The surface that the binder covered on kinesin light chain, from sordariomyceta, ran across a series of helices, with aromatic and aliphatic patches set among polar and charged side chains. The binder was a 66-residue minibinder. All structures and binding effects described here were predicted by computation, and none was measured.

Target sequence, possibly one domain of the protein: MLTSIGNLASTFWKQGRWEEAEKLNIRVLEARKTKLGANHPDTLVSMGNLASTYRIQGRWKEAEKLEVQALEMSKMKLGTDHPDTLASMNDLAGIYWDSTRFEEAKTLMRHCVQLRGVRLGDKHLDYLSAAKTLARWES

Starting binder: MKSKKKLTKEEKAEIKEIAREYKEEAKKVPPGSEEAFDVFNKYLRRAFSRNPDRAKVVLKFFEELI

A model of the two together, with the target as the first chain:
Amino acid sequence: MLTSIGNLASTFWKQGRWEEAEKLNIRVLEARKTKLGANHPDTLVSMGNLASTYRIQGRWKEAEKLEVQALEMSKMKLGTDHPDTLASMNDLAGIYWDSTRFEEAKTLMRHCVQLRGVRLGDKHLDYLSAAKTLARWES
Amino acid sequence: MKSKKKLTKEEKAEIKEIAREYKEEAKKVPPGSEEAFDVFNKYLRRAFSRNPDRAKVVLKFFEELI
């Protein structure tokens, strides 16, 4: 069996080869933009994947640019309270926190917690995780 | 001071469940496919999103499980 995109990605992450994971994610993102369009859900997934790669590398501005774009497009295509939109919101809050933009992170996470509570309920794992994170940030 | 070096027992349990779900979903797609790439990234991001301020510690633990 040939090692594929999926196996390479897993291998790169296990070995801490963030730049190689980045290159792979860029190739996939660009291919999806061309083949599917900038607004396609799979293209938005690729934007989030690349943002996560930049985030782990400490490249906050690059991660933020992609996640803001993905979030705005997700709001338009899926709605402001769609689980994928809220996941993007959660990830953007994390980027703000990691880059020491604490008030922006808390503001966004409060929105995420509120919307997850309304849509998923207060026993849902995604809600509980966000609420726990916010409590740590506000303590 | 917030500790970023250790995961709680509950956080480890969350990540173990995400890893279990990843393994189940990974079996449903052709190995090495674009679908497998998306499954891997979906569950990696879920692990990050459960603990956004502890991403590197989460990733290290998640990698041990898969």

At the start, the binder's second helix supplied most of the interface, with salt bridges from E34 and D38 to target R32, from R45 to target E67 and D91, and from R50 to target D126. The following loop reached target R136, and the third helix lay against target W13, W18 and I56. Each trial was built on and compared with the reference, meaning the best design so far, initially the starting binder.

Trial 1 combined K to V at position 2, which had no stable target contact, with F to V at position 48, where the ring lay against target W13, S52 and I56. Predicted affinity was essentially unchanged, and the reference stayed. V48 only grazed target R55, while binder S49 gained a hydrogen bond to target D91. The aromatic ring therefore seemed dispensable.

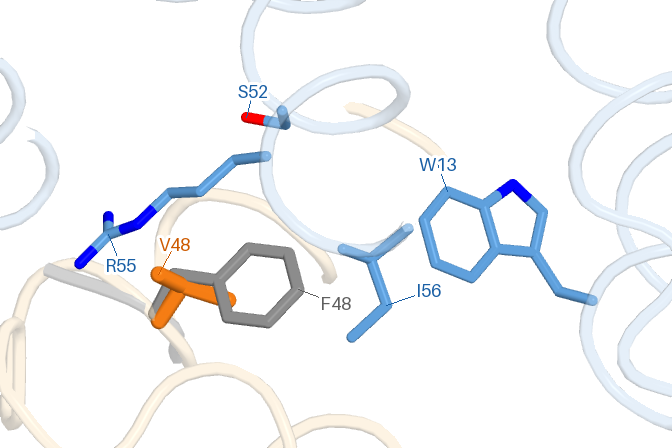
F to V at position 48, with the old side chain gray, the new one orange, and target W13, S52, R55 and I56 blue. The close-ups each come from a single predicted structure, whose polar contacts are dashed; only those that persist from model to model count as bonds in the text.

Trial 2 replaced the same ring by changing F to P at position 48. This was predicted to destabilize the complex and was dropped. No reliable binding arrangement emerged. Since valine had been tolerated, the likely trouble was the backbone: proline lacks the amide hydrogen that helical bonding uses and could have distorted the second helix.

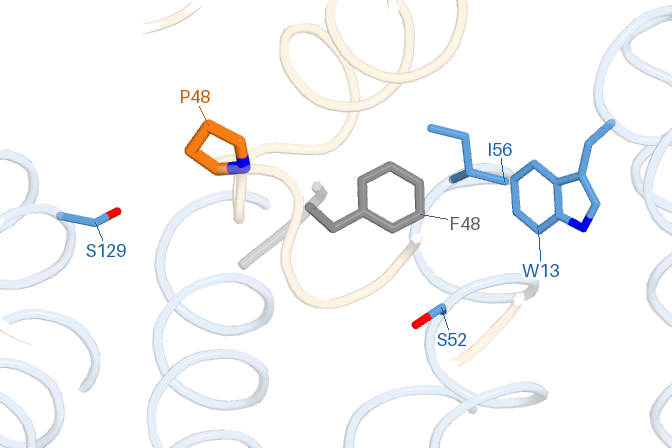
F to P at position 48, overlaid on the reference's pose, with target W13, S52, I56 and S129.

Trial 3 paired K to M at the noncontacting position 2 with N to E at position 41, a second-helix site touching target N49. Predicted affinity decreased sharply, and both were discarded. The binder could not be placed with confidence. A negative charge within the interface was a plausible cause, though the substitutions were not separated.

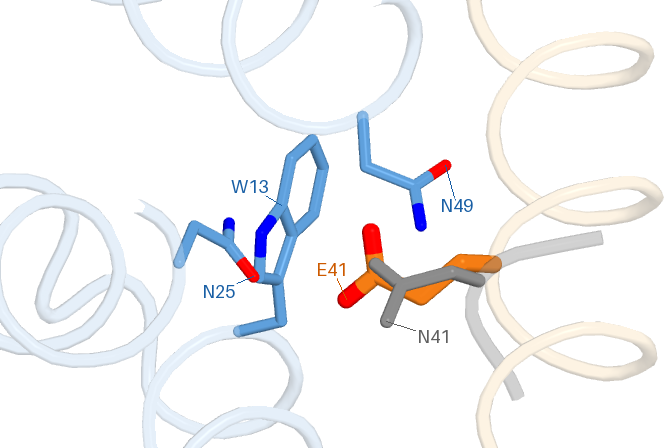
N to E at position 41, with target W13, N25 and N49.

Trial 4 changed F to L at position 48, against target W13, S52 and I56, and E to Q at position 63, where the third-helix glutamate touched target K14 and hydrogen-bonded to its backbone. The pair was predicted to stabilize the complex and became the reference. L48 made no lasting contact, while Q63 stayed against target K14 and bonded to the backbone of target W13. Binder E10 gained a salt bridge to target K132, and binder S49 a hydrogen bond to target D91. These polar links may explain the gain, but neither substitution could be credited alone.

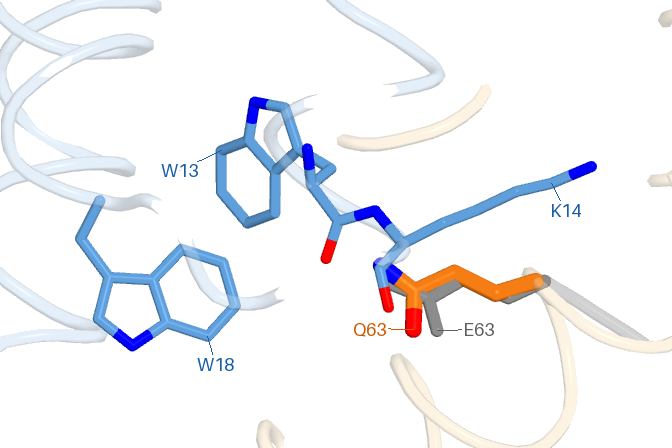
E to Q at position 63, with target W13, K14 and W18.

Trial 5 changed D to E at position 53. This loop aspartate rested on target W97 and W137, hydrogen-bonded to the latter and formed a salt bridge with target R136. Predicted affinity decreased, so aspartate stayed. E53 kept both polar links but lost the tryptophan packing, suggesting that the longer side chain fitted less snugly here.

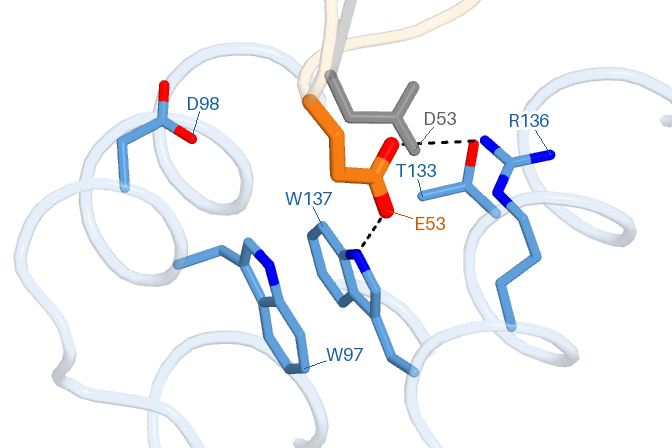
D to E at position 53, with target W97, R136 and W137.

Trial 6 changed L to A at position 59, where the third helix met target W13, W18 and I56. Predicted affinity increased, and the substitution entered the reference. A59 still touched target W13 and I56. Binder A55 now reached target R55 and binder R50 reached target L125, although Q63 lost its bond to target W13 and binder R54 approached the like-charged target R136. The smaller side chain may have let the helix settle more favorably.

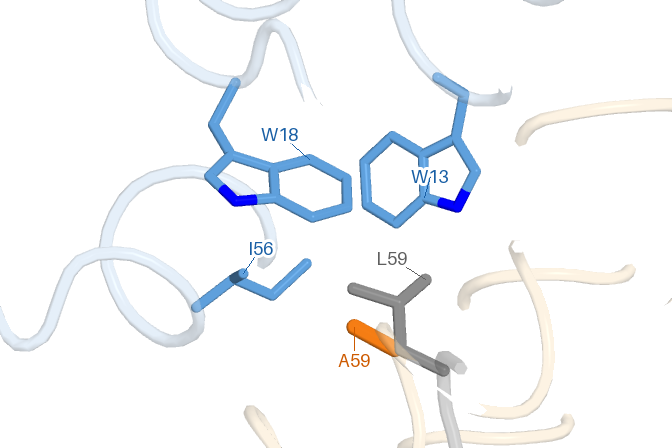
L to A at position 59, with target W13, W18 and I56.

Trial 7 combined F to Y at position 40, whose second-helix ring touched target S10 and W13, with P to G at position 52, where the loop proline touched target T133 and made a backbone hydrogen bond to target R55. The pair was predicted to destabilize the complex greatly and was set aside. Y40 lay against target A9, and G52 kept the backbone bond but lost target T133. Glycine may have loosened the loop, although this trial alone could not assign the loss.

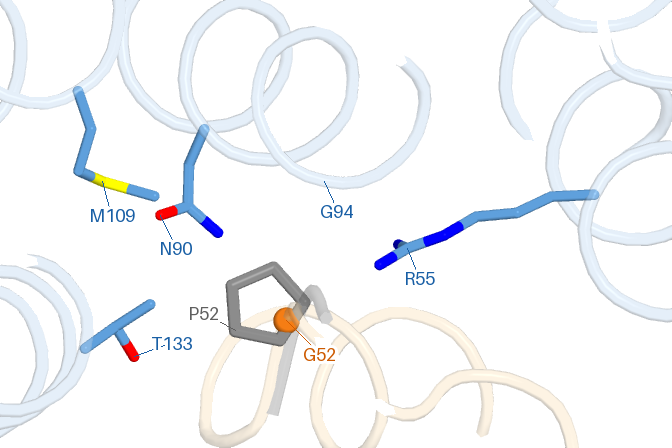
P to G at position 52, with target R55, G94 and T133.

Trial 8 changed D to I at position 53, the aspartate held by target W97, R136 and W137. A large decrease in predicted affinity left the reference in place. I53 touched target W97 and bonded through its backbone to target D98, but the salt bridge and the hydrogen bond to target W137 were gone. Hydrophobic contact apparently could not replace the carboxylate.

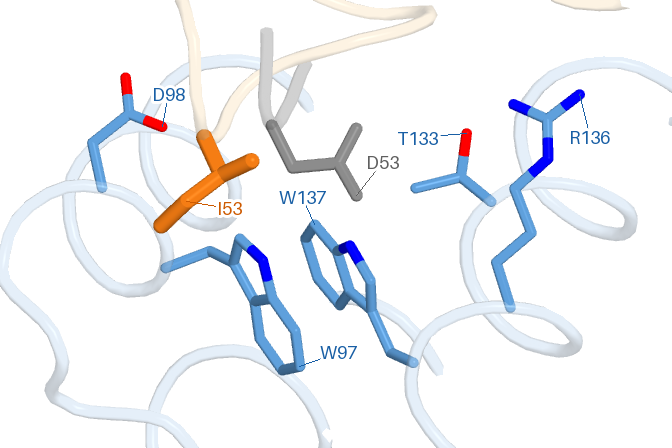
D to I at position 53, with target W97, D98, R136 and W137.

Trial 9 changed D to E at position 53, in that same site, along with K to F at position 56, a third-helix lysine that brushed target I56. Predicted affinity held about level, and neither was kept. This time E53 preserved all the aspartate's contacts, and F56 lay on target W18. Either feature might explain the difference from trial 5, as might the changed reference.

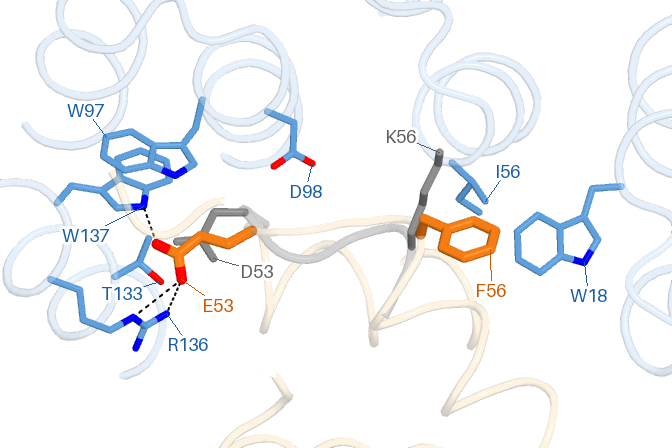
D to E at position 53 and K to F at position 56, with target W18, I56, W97, R136 and W137.

Trial 10 changed L to W at position 44, a second-helix contact with target W13. The predicted stability of the complex hardly moved, and leucine remained. W44 also reached target S52 and I56, and binder R45 gained hydrogen bonds, but binder L48 lost target I56 and binder R50 lost its bond to target S129. Gains and losses plausibly cancelled.

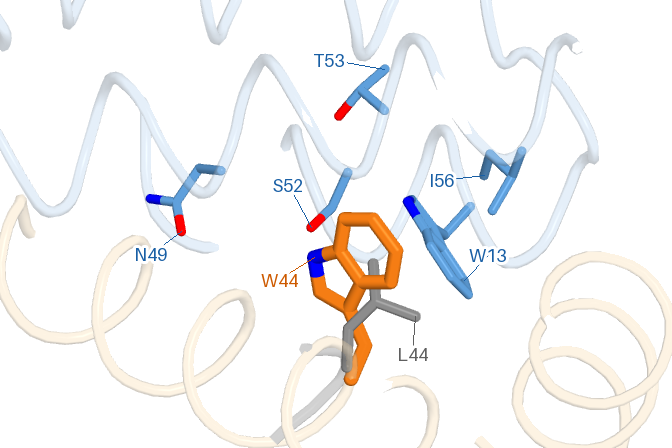
L to W at position 44, with target W13, S52 and I56.

Trial 11 changed Q to M at position 63, where glutamine touched target W13 and K14 and bonded to the latter's backbone. Predicted affinity was about the same, so glutamine stayed. M63 lay across target S10, W13 and K14, and this packing may have offset the missing hydrogen bond.

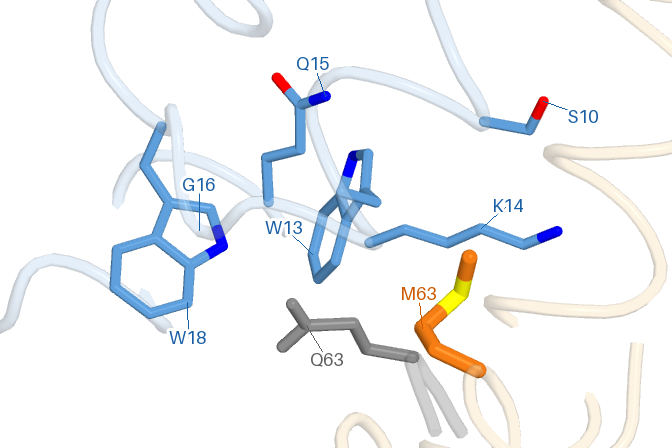
Q to M at position 63, with target S10, W13 and K14.

Trial 12 changed A to Y at position 55, where the start of the third helix touched target R55. It was predicted neither to stabilize nor to destabilize the complex appreciably, and was not retained. Y55 contacted target S52, R55 and I56 and hydrogen-bonded to the serine, while binder L48 lost target I56. The ring may partly have taken over surface already covered.

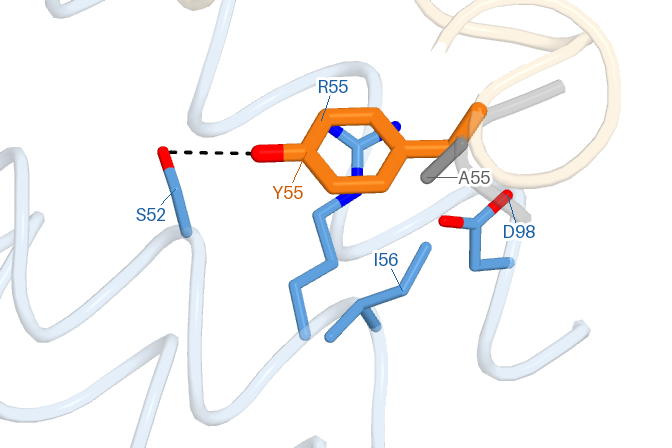
A to Y at position 55, with target S52, R55 and I56.

Trial 13 changed only F to Y at position 40, the ring against target S10 and W13. The substitution was predicted to stabilize the complex and was carried into the reference. Y40 stayed against target W13 and hydrogen-bonded to its backbone, while binder N41 gained a hydrogen bond to target N25. The added hydroxyl probably helped by anchoring the ring. Because trial 7 had used the same reference, its loss now pointed to the glycine, alone or in combination.

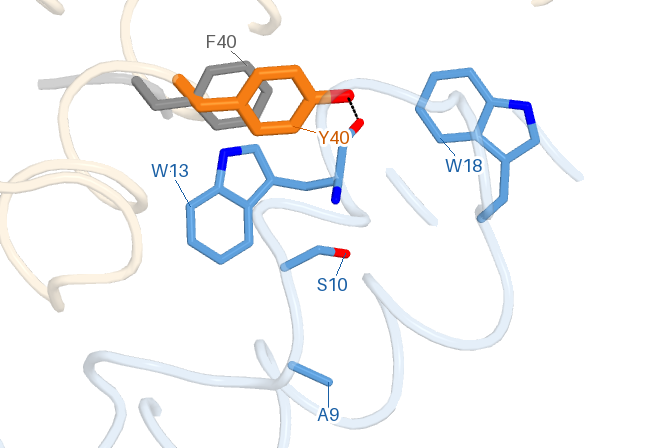
F to Y at position 40, with target A9, S10, W13 and W18.

Trial 14 combined N to M at position 41, which bonded to target N25 and touched target N49, with D to E at position 53, beside target W97, R136 and W137. Predicted affinity decreased steeply, and the pair was rejected. E53 kept its contacts, but M41 lost the hydrogen bond, the binder shifted, and its R45 lost the salt bridge to target E67. With trial 3, this suggested a preference for a small neutral amide at position 41, though neither trial isolated it.

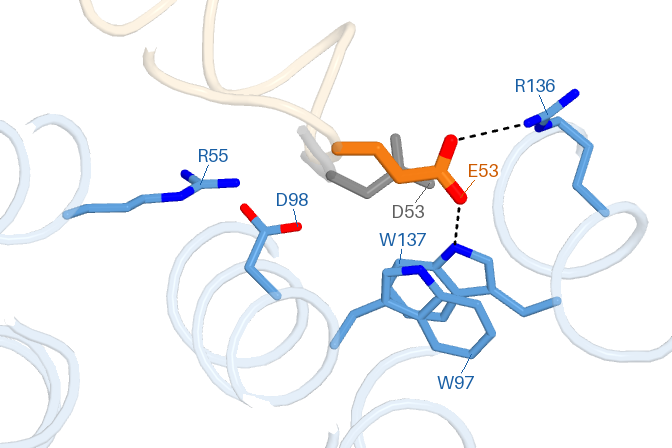
D to E at position 53, with target R55, W97, R136 and W137.

Trial 15 made two loop substitutions: P to G at position 52, next to target R55 and T133, and D to E at position 53, next to target W97, R136 and W137. They were predicted to destabilize the complex severely and were not adopted. G52 lost target T133, E53 lost its packing against target W137, and binder S49 lost its backbone bond to target N90. As in trial 7, added loop flexibility was a likely contributor.

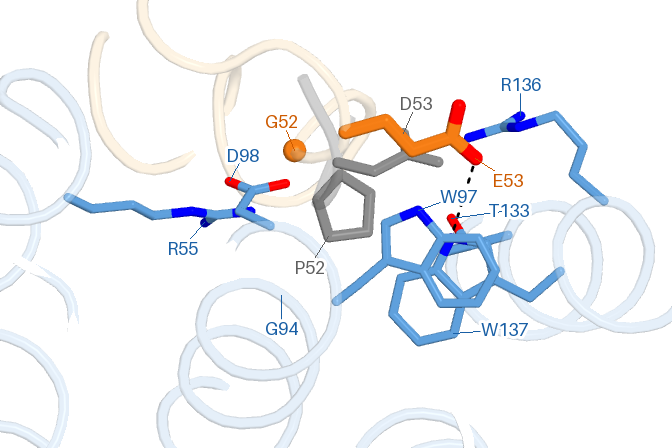
P to G at position 52 and D to E at position 53, with target R55, W97, T133, R136 and W137.

Trial 16 changed K to F at position 56, where lysine made glancing contact with target I56. Predicted affinity decreased, and lysine was retained. F56 only skimmed target W18 and I56, while binder R45 lost its salt bridge to target E67. The ring seemingly gained too little packing to cover that loss.

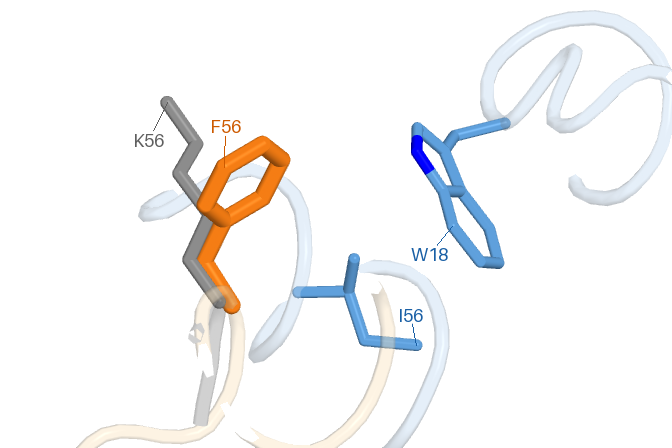
K to F at position 56, with target W18 and I56.

Trial 17 paired F to W at position 37, a second-helix ring seated among target W13, L24, N25 and V28, with A to M at position 55, against target R55. There was a large decrease in predicted affinity, and the reference stood. W37 moved toward target I5 and A9 and hydrogen-bonded to target N25, which lost its bond to binder N41. M55 reached target I56 as binder L48 lost it. Since tyrosine had been tolerated at position 55, the bulkier ring at 37 was the likelier, though unproven, cause.

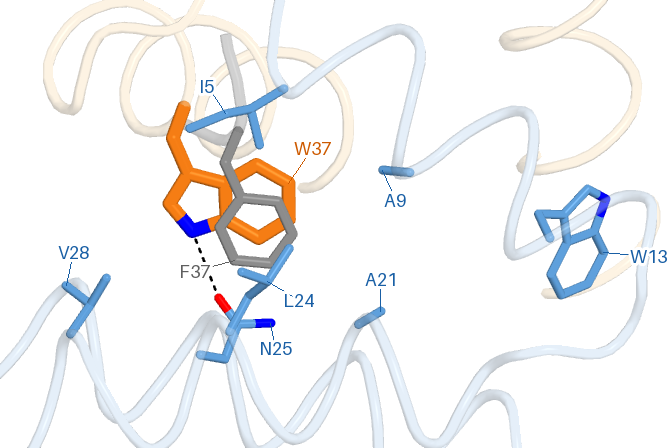
F to W at position 37, with target I5, A9, W13, L24, N25 and V28.

Trial 18 combined N to I at position 51, a loop site without persistent contact, with K to F at position 56, at the edge of target I56. Predicted affinity showed little change, and neither was taken up. The binder shifted, with I51 grazing target R136 and F56 resting on target W18, while polar links to target N25 and D126 were lost. The contacts did not clearly explain why this fared better than trial 16.

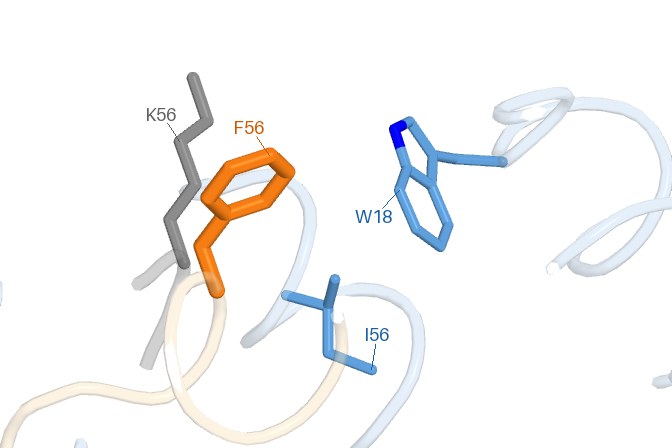
K to F at position 56, shown with target W18 and I56.

The best design came from trial 13, and its predicted affinity had increased greatly over the start, with a confidently modelled interface. It carried F to Y at position 40, F to L at position 48, L to A at position 59 and E to Q at position 63.

Final binder: MKSKKKLTKEEKAEIKEIAREYKEEAKKVPPGSEEAFDVYNKYLRRALSRNPDRAKVVAKFFQELI

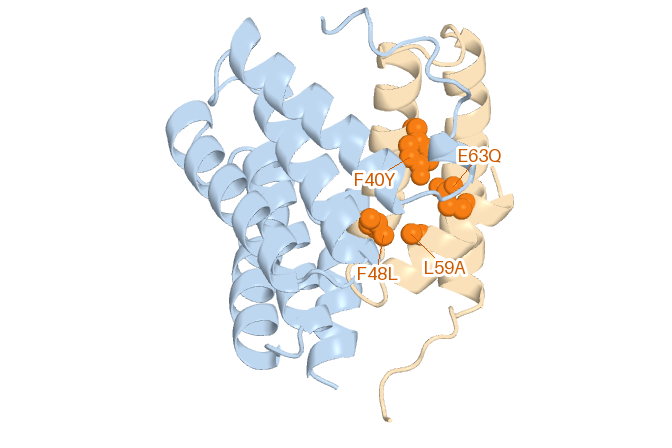
The final complex, with the target pale blue, the binder pale orange, and side chains differing from the start as orange spheres.

The predictions favored a binder that surrounded target W13 with well-fitted side chains: phenylalanine at 37, tyrosine at 40 to bond to the target backbone, and a small alanine at 59 beside target W18 and I56. They also favored asparagine at 41 and a loop with proline at 52 and aspartate at 53, facing target R136 and W137. The evidence for positions 37, 41 and 52 came from paired substitutions. Binder E34, D38, R45 and R50 supplied salt bridges but were never varied.

Positions 44, 48, 55 and 63 tolerated other side chains, although added bulk or packing brought no predicted gain there, nor did phenylalanine at 56. The predictions argued against proline at 48, glycine at 52, a longer or hydrophobic replacement at 53 and, less certainly, glutamate or methionine at 41 and tryptophan at 37.